# Interface variants of a minibinder against an Orbiliaceae LCCL domain-containing protein

The target, an LCCL domain-containing protein from Orbiliaceae: MSAPSDMTVANITGKYAMNSKGCKNTDEILKGQGIGWGKRTALSVAPVTITITQTKPADGSAEVLQVESVALKVISSSETIILDGETRKSVHPLWGNITLSAKKIKIADISAETLKEGPWLGEEVIEVIAENETDVKSAKWTAVQIWGFQTINGEHRYFRRVRLTHSGEPIDGHMLYDYSPIDA

The starting minibinder, 68 residues long: DYDENENFMIIRFPDGHELVIDIRPLTPEQLKIFKEFLTRLLEKYDKNLSFEGFKAEVEKFMRENFGF

Modelled complex:
């Protein structure tokens, strides 16, 4: 389902259901992040639904995304993401100990050509960078994601591109979402 | 690997085995309950997955909860 045609990263508040048919390389990216076969298969049985609330604090500080992710009742997370570009530590139920930064950037400032493919709609996108905590037990990975809107099959759609850097060759993937209003 | 259509669920294990589950007898509510069970079972067996053990658990669940 399409998002409102005027929706941009200025406010992405909404419900987003992952559209598995419109995704590319999600299993490969999770595998590169060290996620086992069982958990990856479980996520295929129960595609992710996310609820995002975007707010701008009255004091003028950076915008905040509250992200609630659910795959049936089996995998869930609640994340607060501040769009100030500062790197913060977090513990995620799927990825474990990670660092995360997020900010709005101009489309021209997207770091990789595969992440620029689109076209992206509007003037800005959200860049999200996640890395696992490096130690002797885990192979290092970095995931750079671009969140925004693209026209997909003539529809205004919430869309994410991902580039994973890990011990092998980088993996590029994308995720398509079906929009609905929060009150639906 | 996981595939689904209106009649079957197909789980392809890393060792090459396939589990084909006939979902035609299930009501929509039963299918939802089964998917919740299946996702928990997949997570439980994430690193020690045995096709025969997994199949036996699925067959037991279907029999005990849906009468198959």
């Amino acid at each position: 389902m399409s998002a409102p045609s005027d929706m941009t990263v200025a406010n992405i508040t909404g419900k987003y259901a992952m559209n598995s048919k419109g995704c590319k390389n999600t299993d490969e990216i999770l595998k590169g992040q060290g996620i086992g076969w069982g958990k990856r298969t479980a996520l295929s049985v129960a595609p992710v639904t996310i609820t995002i609330t975007q707010t701008k604090p009255a004091d003028g500080s950076a915008e905040v995304l509250q992200v609630e992710s659910v795959a049936l009742k089996v995998i869930s997370s609640s994340e607060t993401i501040i769009l100030d570009g500062e790197t913060r530590k977090s513990v995620h139920p799927l990825w474990g100990n990670i660092t995360l930064s997020a900010k709005k950037i101009k489309i021209a400032d997207i770091s990789a050509e595969t992440l620029k493919e689109g076209p992206w709609l509007g003037e800005e996108v959200i860049e999200v960078i996640a890395e696992n905590e490096t130690d002797v037990k885990s192979a290092k990975w970095t995931a750079v994601q671009i969140w925004g809107f693209q026209t997909i099959n003539g529809e205004h759609r919430y869309f994410r591109r991902v580039r994973l850097t890990h011990s092998g060759e980088p993996i590029d993937g994308h995720m398509l979402y079906d929009y609905s209003p929060i009150d639906a | 690997d996981y595939d689904e259509n209106e009649n079957f669920m197909i789980i392809r294990f890393p060792d090459g085995h396939e589990l084909v589950i006939d979902i035609r007898p299930l009501t929509p509510e039963q299918l939802k309950i089964f998917k919740e069970f299946l996702t928990r079972l997949l997570e439980k067996y994430d690193k020690n997955l045995s096709f025969e053990g997994f199949k036996a658990e699925v067959e037991k669940f279907m029999r005990e909860n849906f009468g198959f």

The target site combines a helix carrying Trp37, Gly38, Lys39, Thr41, Ala42, Ser44 and Val45 with a loop and strand running from Leu72 to Ile75. The binder's first helix lies against both parts, and its second strand and nearby loops surround target Trp37. All structures and effects described here come from computation, not experiment.

Each round mutates the reference, the best design so far, and is compared with it.

## Target Trp37 and the binder's first helix

Round 1 changes binder phenylalanine 13 to arginine and scores far below the starting design, which remains the reference. Phe13, in the second strand, rests against target Trp37. The variant cannot be placed reliably on the target, so its contacts are unknown. One possible cause is the cost of burying a charge beside the indole ring.

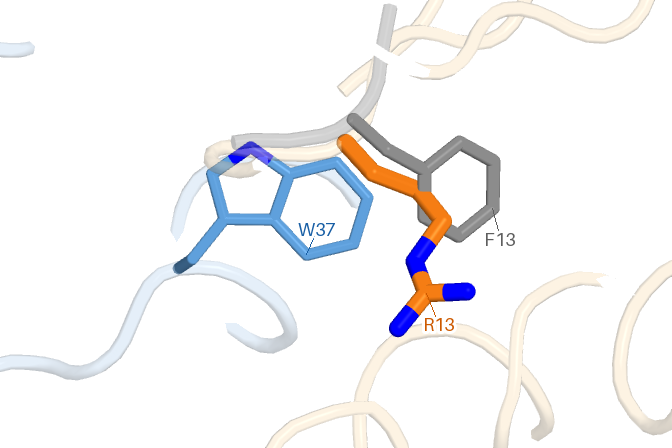
Phenylalanine 13 to arginine, overlaid on the earlier design's pose, with the old side chain gray, the new one orange and target Trp37 blue. These views use one predicted model apiece and draw its polar contacts as dashes; some don't hold up in repeat predictions, and the text doesn't count them.

In round 2, threonine 39 to valine is predicted to improve binding greatly, and the variant becomes the reference. Both side chains reach from the first helix to target Ala42, Val45 and Val74. Valine keeps threonine's branched shape but replaces its hydroxyl with a methyl, which probably suits these nonpolar neighbors better.

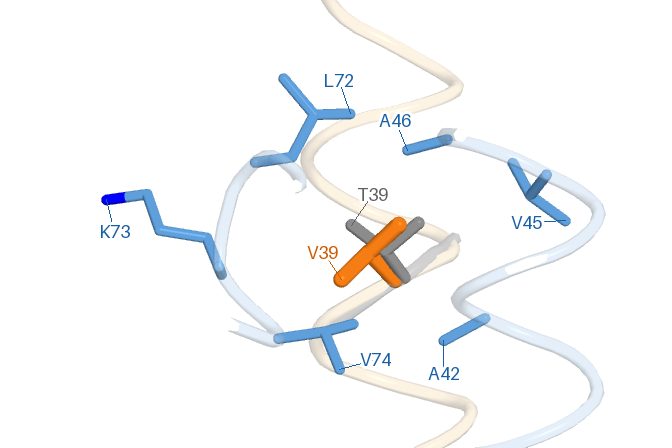
Threonine 39 to valine, with target Ala42, Val45 and Val74.

Round 3 mutates glutamate 43 to isoleucine; computed binding goes up, and the mutation is kept. One helical turn beyond binder Val39, glutamate only grazes target Lys39 and Val74, whereas isoleucine packs against Lys39 and Ile75, plausibly extending the hydrophobic contact. Elsewhere, binder Lys35 meets target Leu72, and binder Lys32 comes close to target Lys73.

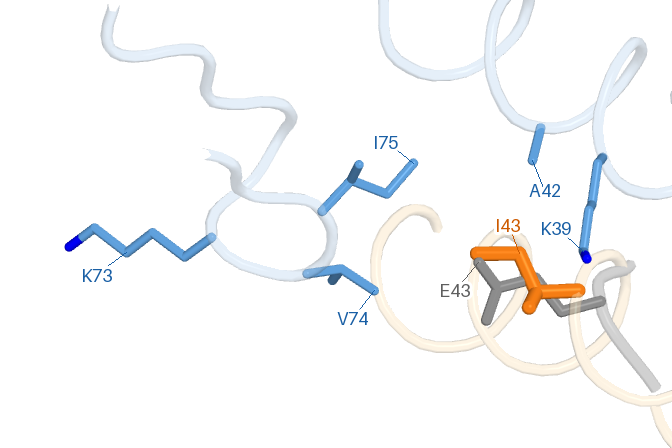
Glutamate 43 to isoleucine, with target Lys39, Val74 and Ile75.

Round 4 combines lysine 32 to leucine with leucine 49 to proline, giving a better predicted binder that becomes the reference. In the first helix, Leu32 removes a positive charge near target Lys73 and brushes Leu72, while binder Lys35 loses its contact with Leu72. In the loop, Pro49 lies against target Trp37, where Leu49 has no consistent contact in the preceding reference. Reduced repulsion, added packing or both could account for the gain.

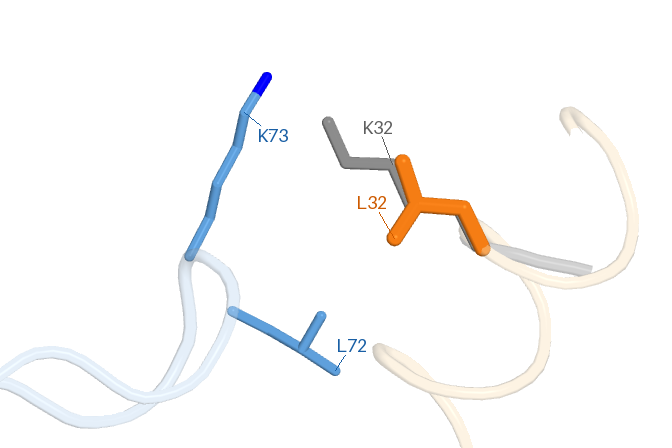
Lysine 32 to leucine, with target Leu72 and Lys73.

Valine 39 to arginine, in round 5, is expected to hurt severely, so valine stays. Val39 sits among target Ala42, Val45, Val74 and Ile75. Arginine keeps only Val45 of these and reaches Ala46 and Leu72 instead, while binder Glu36 loses its packing with target Leu72 and Val74. A long, charged side chain appears to fit poorly where a compact nonpolar one is favored.

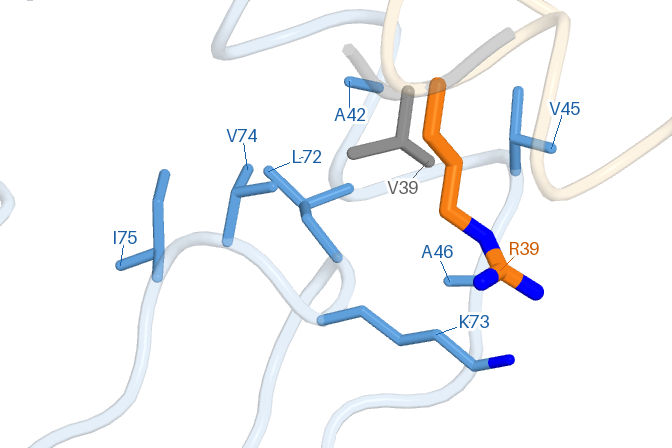
Valine 39 to arginine, with target Ala42, Val45, Ala46, Leu72, Val74 and Ile75.

## The binder's strands and the helical face beside them

Round 6 changes tyrosine 2 to phenylalanine, which scores level with the reference and is not kept. Either ring extends from the first strand onto target Ser44 and Val45, suggesting that the hydroxyl adds little.

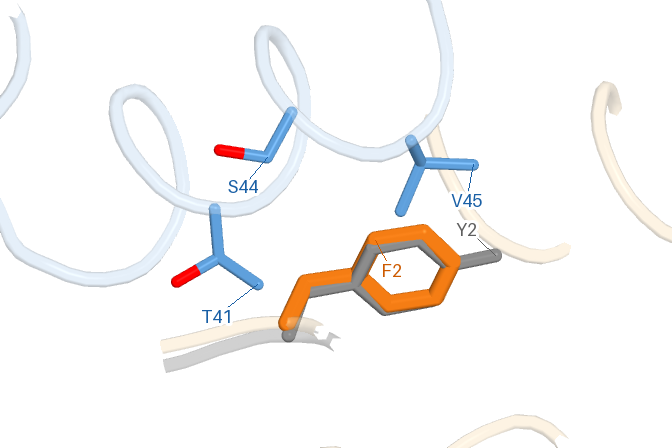
Tyrosine 2 to phenylalanine, with target Ser44 and Val45.

With glutamate 36 to glutamine in round 7, computed binding is about the same, and the reference stands. Glu36, in the first helix, lies along target Leu72, Lys73 and Val74. Glutamine keeps the Val74 contact and forms a hydrogen bond to the Leu72 backbone, which may simply offset the lost packing.

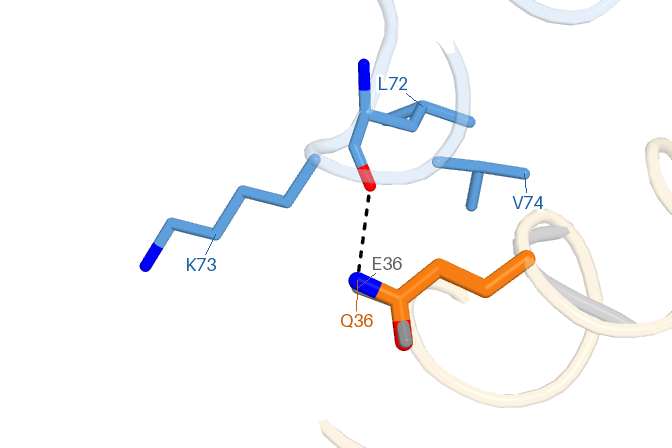
Glutamate 36 to glutamine, with target Leu72, Lys73 and Val74.

Round 8, arginine 12 to serine, is expected neither to help nor to hurt, and arginine remains. This second-strand residue forms a hydrogen bond to target Trp37 through its own backbone. Serine makes the same bond, which probably explains the tolerance.

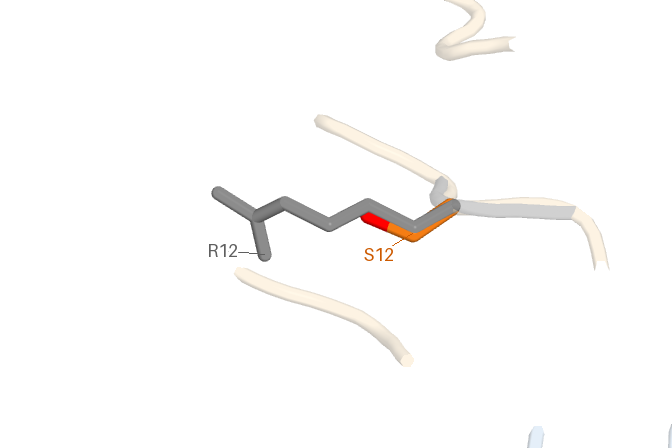
Arginine 12 to serine, with no target residue near enough to show.

Round 9 mutates phenylalanine 13 to serine and gives a comparable predicted binder, which is not adopted. Serine gives up most of the contact with target Trp37, but binder Phe51 now meets that residue and may compensate. The result in round 1 therefore seems to reflect arginine's charge or length more than the loss of the aromatic ring.

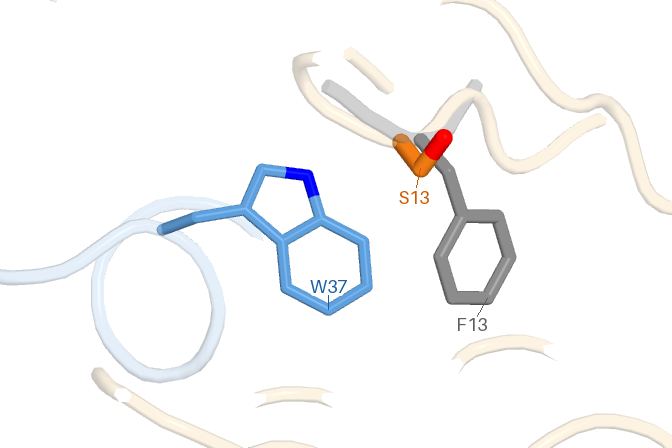
Phenylalanine 13 to serine, with target Trp37.

Round 10 pairs proline 14 to phenylalanine with leucine 42 to phenylalanine. Computed binding goes down sharply, and both are discarded. Loop residue 14 still touches target Trp37, and helix residue 42 adds Val45 to its contacts with target Trp37, Gly38, Thr41 and Ala42. However, binder Arg12 loses its backbone hydrogen bond to Trp37, and binder Leu38 no longer reaches Val45. The added bulk may displace these neighbors, although neither mutation is tested alone.

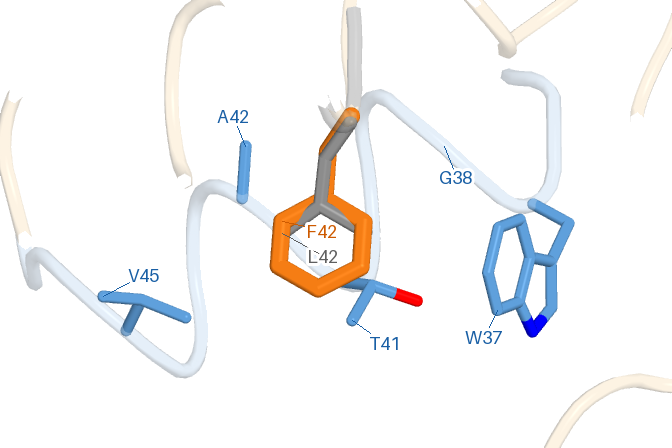
Leucine 42 to phenylalanine, with target Trp37, Gly38, Thr41, Ala42 and Val45.

## The target strand at Val74 and Ile75

In round 11, arginine 40 to methionine and lysine 47 to glutamine together leave predicted binding essentially unchanged, and neither is carried forward. Met40 has only a glancing contact with target Val74, which Arg40 packs against from the first helix. Loop residue 47 has no stable partner in either form. The contact from position 40 thus appears dispensable.

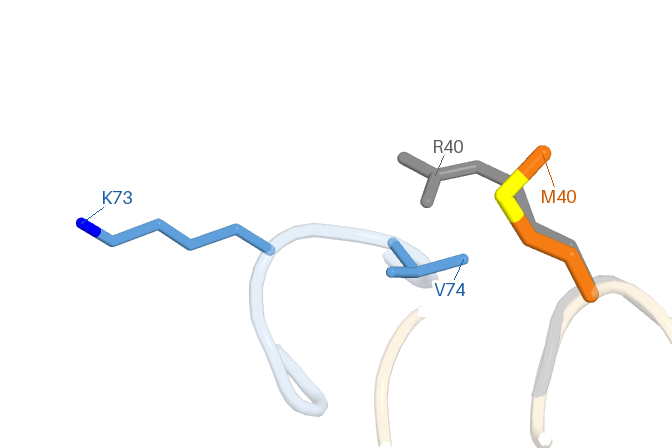
Arginine 40 to methionine, with target Lys73 and Val74.

Isoleucine 43 to valine, in round 12, scores on a par with the reference, which keeps isoleucine. The contact shifts from target Ile75 to target Lys39. Taken with round 3, this suggests that a branched nonpolar side chain matters more here than its exact length or partner.

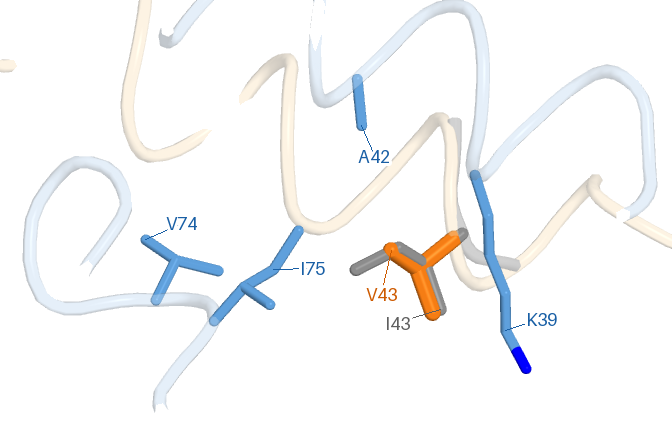
Isoleucine 43 to valine, with target Lys39 and Ile75.

## The rim around target Trp37

Round 13 changes aspartate 1 to serine with little effect on computed binding, so the reference is retained. Both residues, at the start of the first strand, only skim target Trp37 and Thr41, and the side-chain charge seems unimportant there.

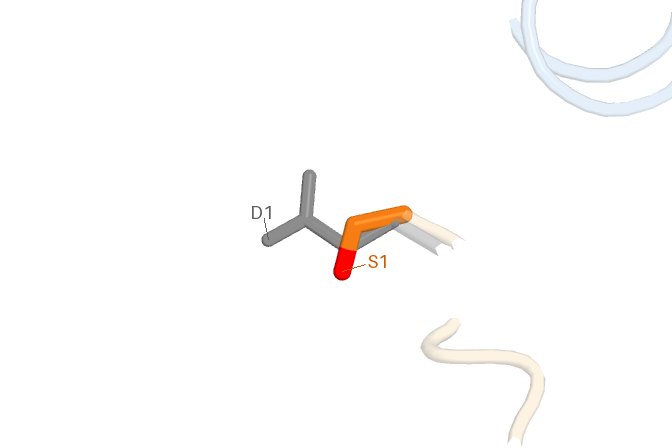
Aspartate 1 to serine, with no target residue close enough to draw.

In round 14, proline 14 to asparagine is predicted to be roughly neutral and is set aside. Proline lies against target Trp37, whereas asparagine hardly reaches it. This loop contact apparently contributes little, though tolerance of asparagine does not establish that the bulkier phenylalanine of round 10 fits.

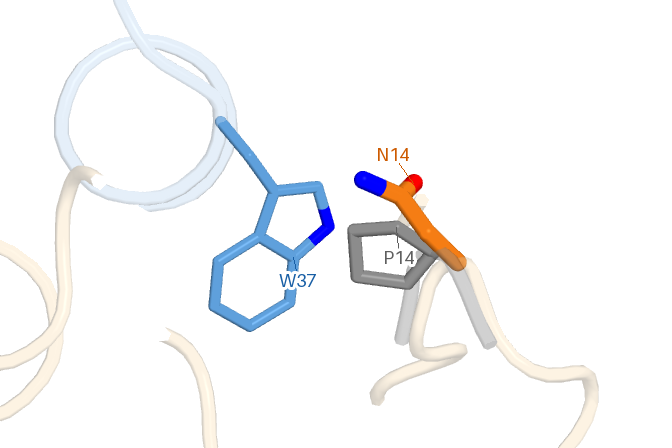
Proline 14 to asparagine, with target Trp37.

Round 15, phenylalanine 13 to isoleucine, scores about even with the reference and is not retained. Isoleucine preserves nonpolar packing with target Trp37. Binder Asp46 gains a hydrogen bond between its backbone and that of Trp37, and binder Lys47 meets target Gly36. The contacts do not explain why these additions bring no benefit.

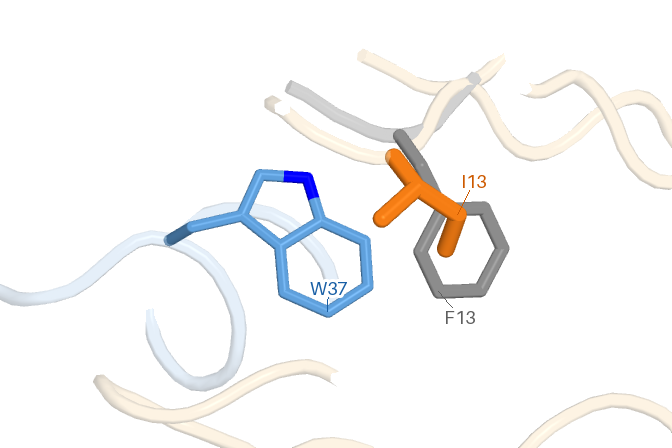
Phenylalanine 13 to isoleucine, with target Trp37.

Round 16 mutates tyrosine 45 to methionine; predicted binding holds steady, and the reference is unchanged. Tyr45, at the end of the first helix, lightly touches target Trp37, while methionine has no lasting contact. Binder Asp46 loses its hydrogen bond to the Trp37 backbone and its packing with target Gly38. Binder Lys47 may compensate by bonding to the backbone of target Gly34 and contacting Gly36.

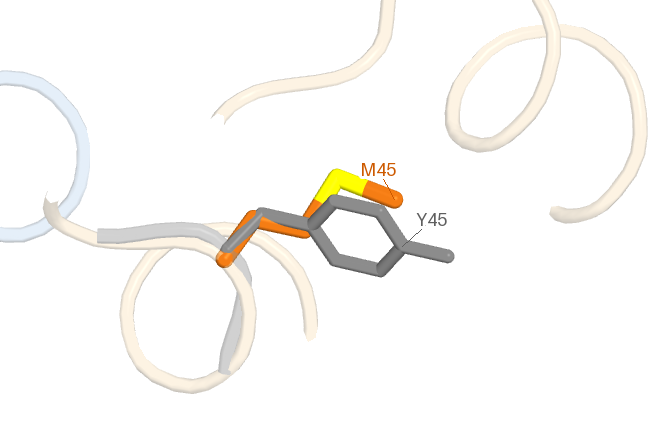
Tyrosine 45 to methionine, with no target residue close enough to appear.

## The whole interface

The best design is the reference from round 4, which scores far above the start and has a confidently predicted interface. It carries lysine 32 to leucine, threonine 39 to valine, glutamate 43 to isoleucine and leucine 49 to proline.

Its sequence: DYDENENFMIIRFPDGHELVIDIRPLTPEQLLIFKEFLVRLLIKYDKNPSFEGFKAEVEKFMRENFGF

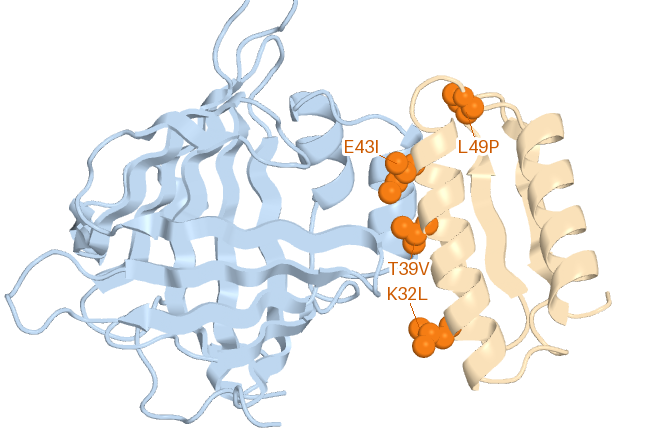
The final complex, with the target pale blue, the binder pale orange and the side chains that differ from the start as orange spheres.

The predictions favor a binder helix with a compact hydrophobic face. Binder position 39 shows the clearest preference, with valine against target Ala42, Val45, Val74 and Ile75, while position 43 takes isoleucine or valine. Binder Leu38 and Leu42 complete this face against the target helix. Leucine at 32 and proline at 49 are favored as a pair, removing a like charge near target Lys73 and adding contact with Trp37.

Around target Trp37, the model places binder Ile11, Phe13, Pro14 and Pro49, along with a backbone hydrogen bond from residue 12. Binder Asp46 bonds to the target backbone from Trp37 to Lys39, though its contribution is untested. Binder positions 1, 2, 12, 36, 40, 45 and 47 tolerate the substitutions tried, as do position 13 with serine or isoleucine and position 14 with asparagine. The predictions disfavor arginine at 13 or 39, threonine at 39, glutamate at 43, and phenylalanines at 14 and 42 together.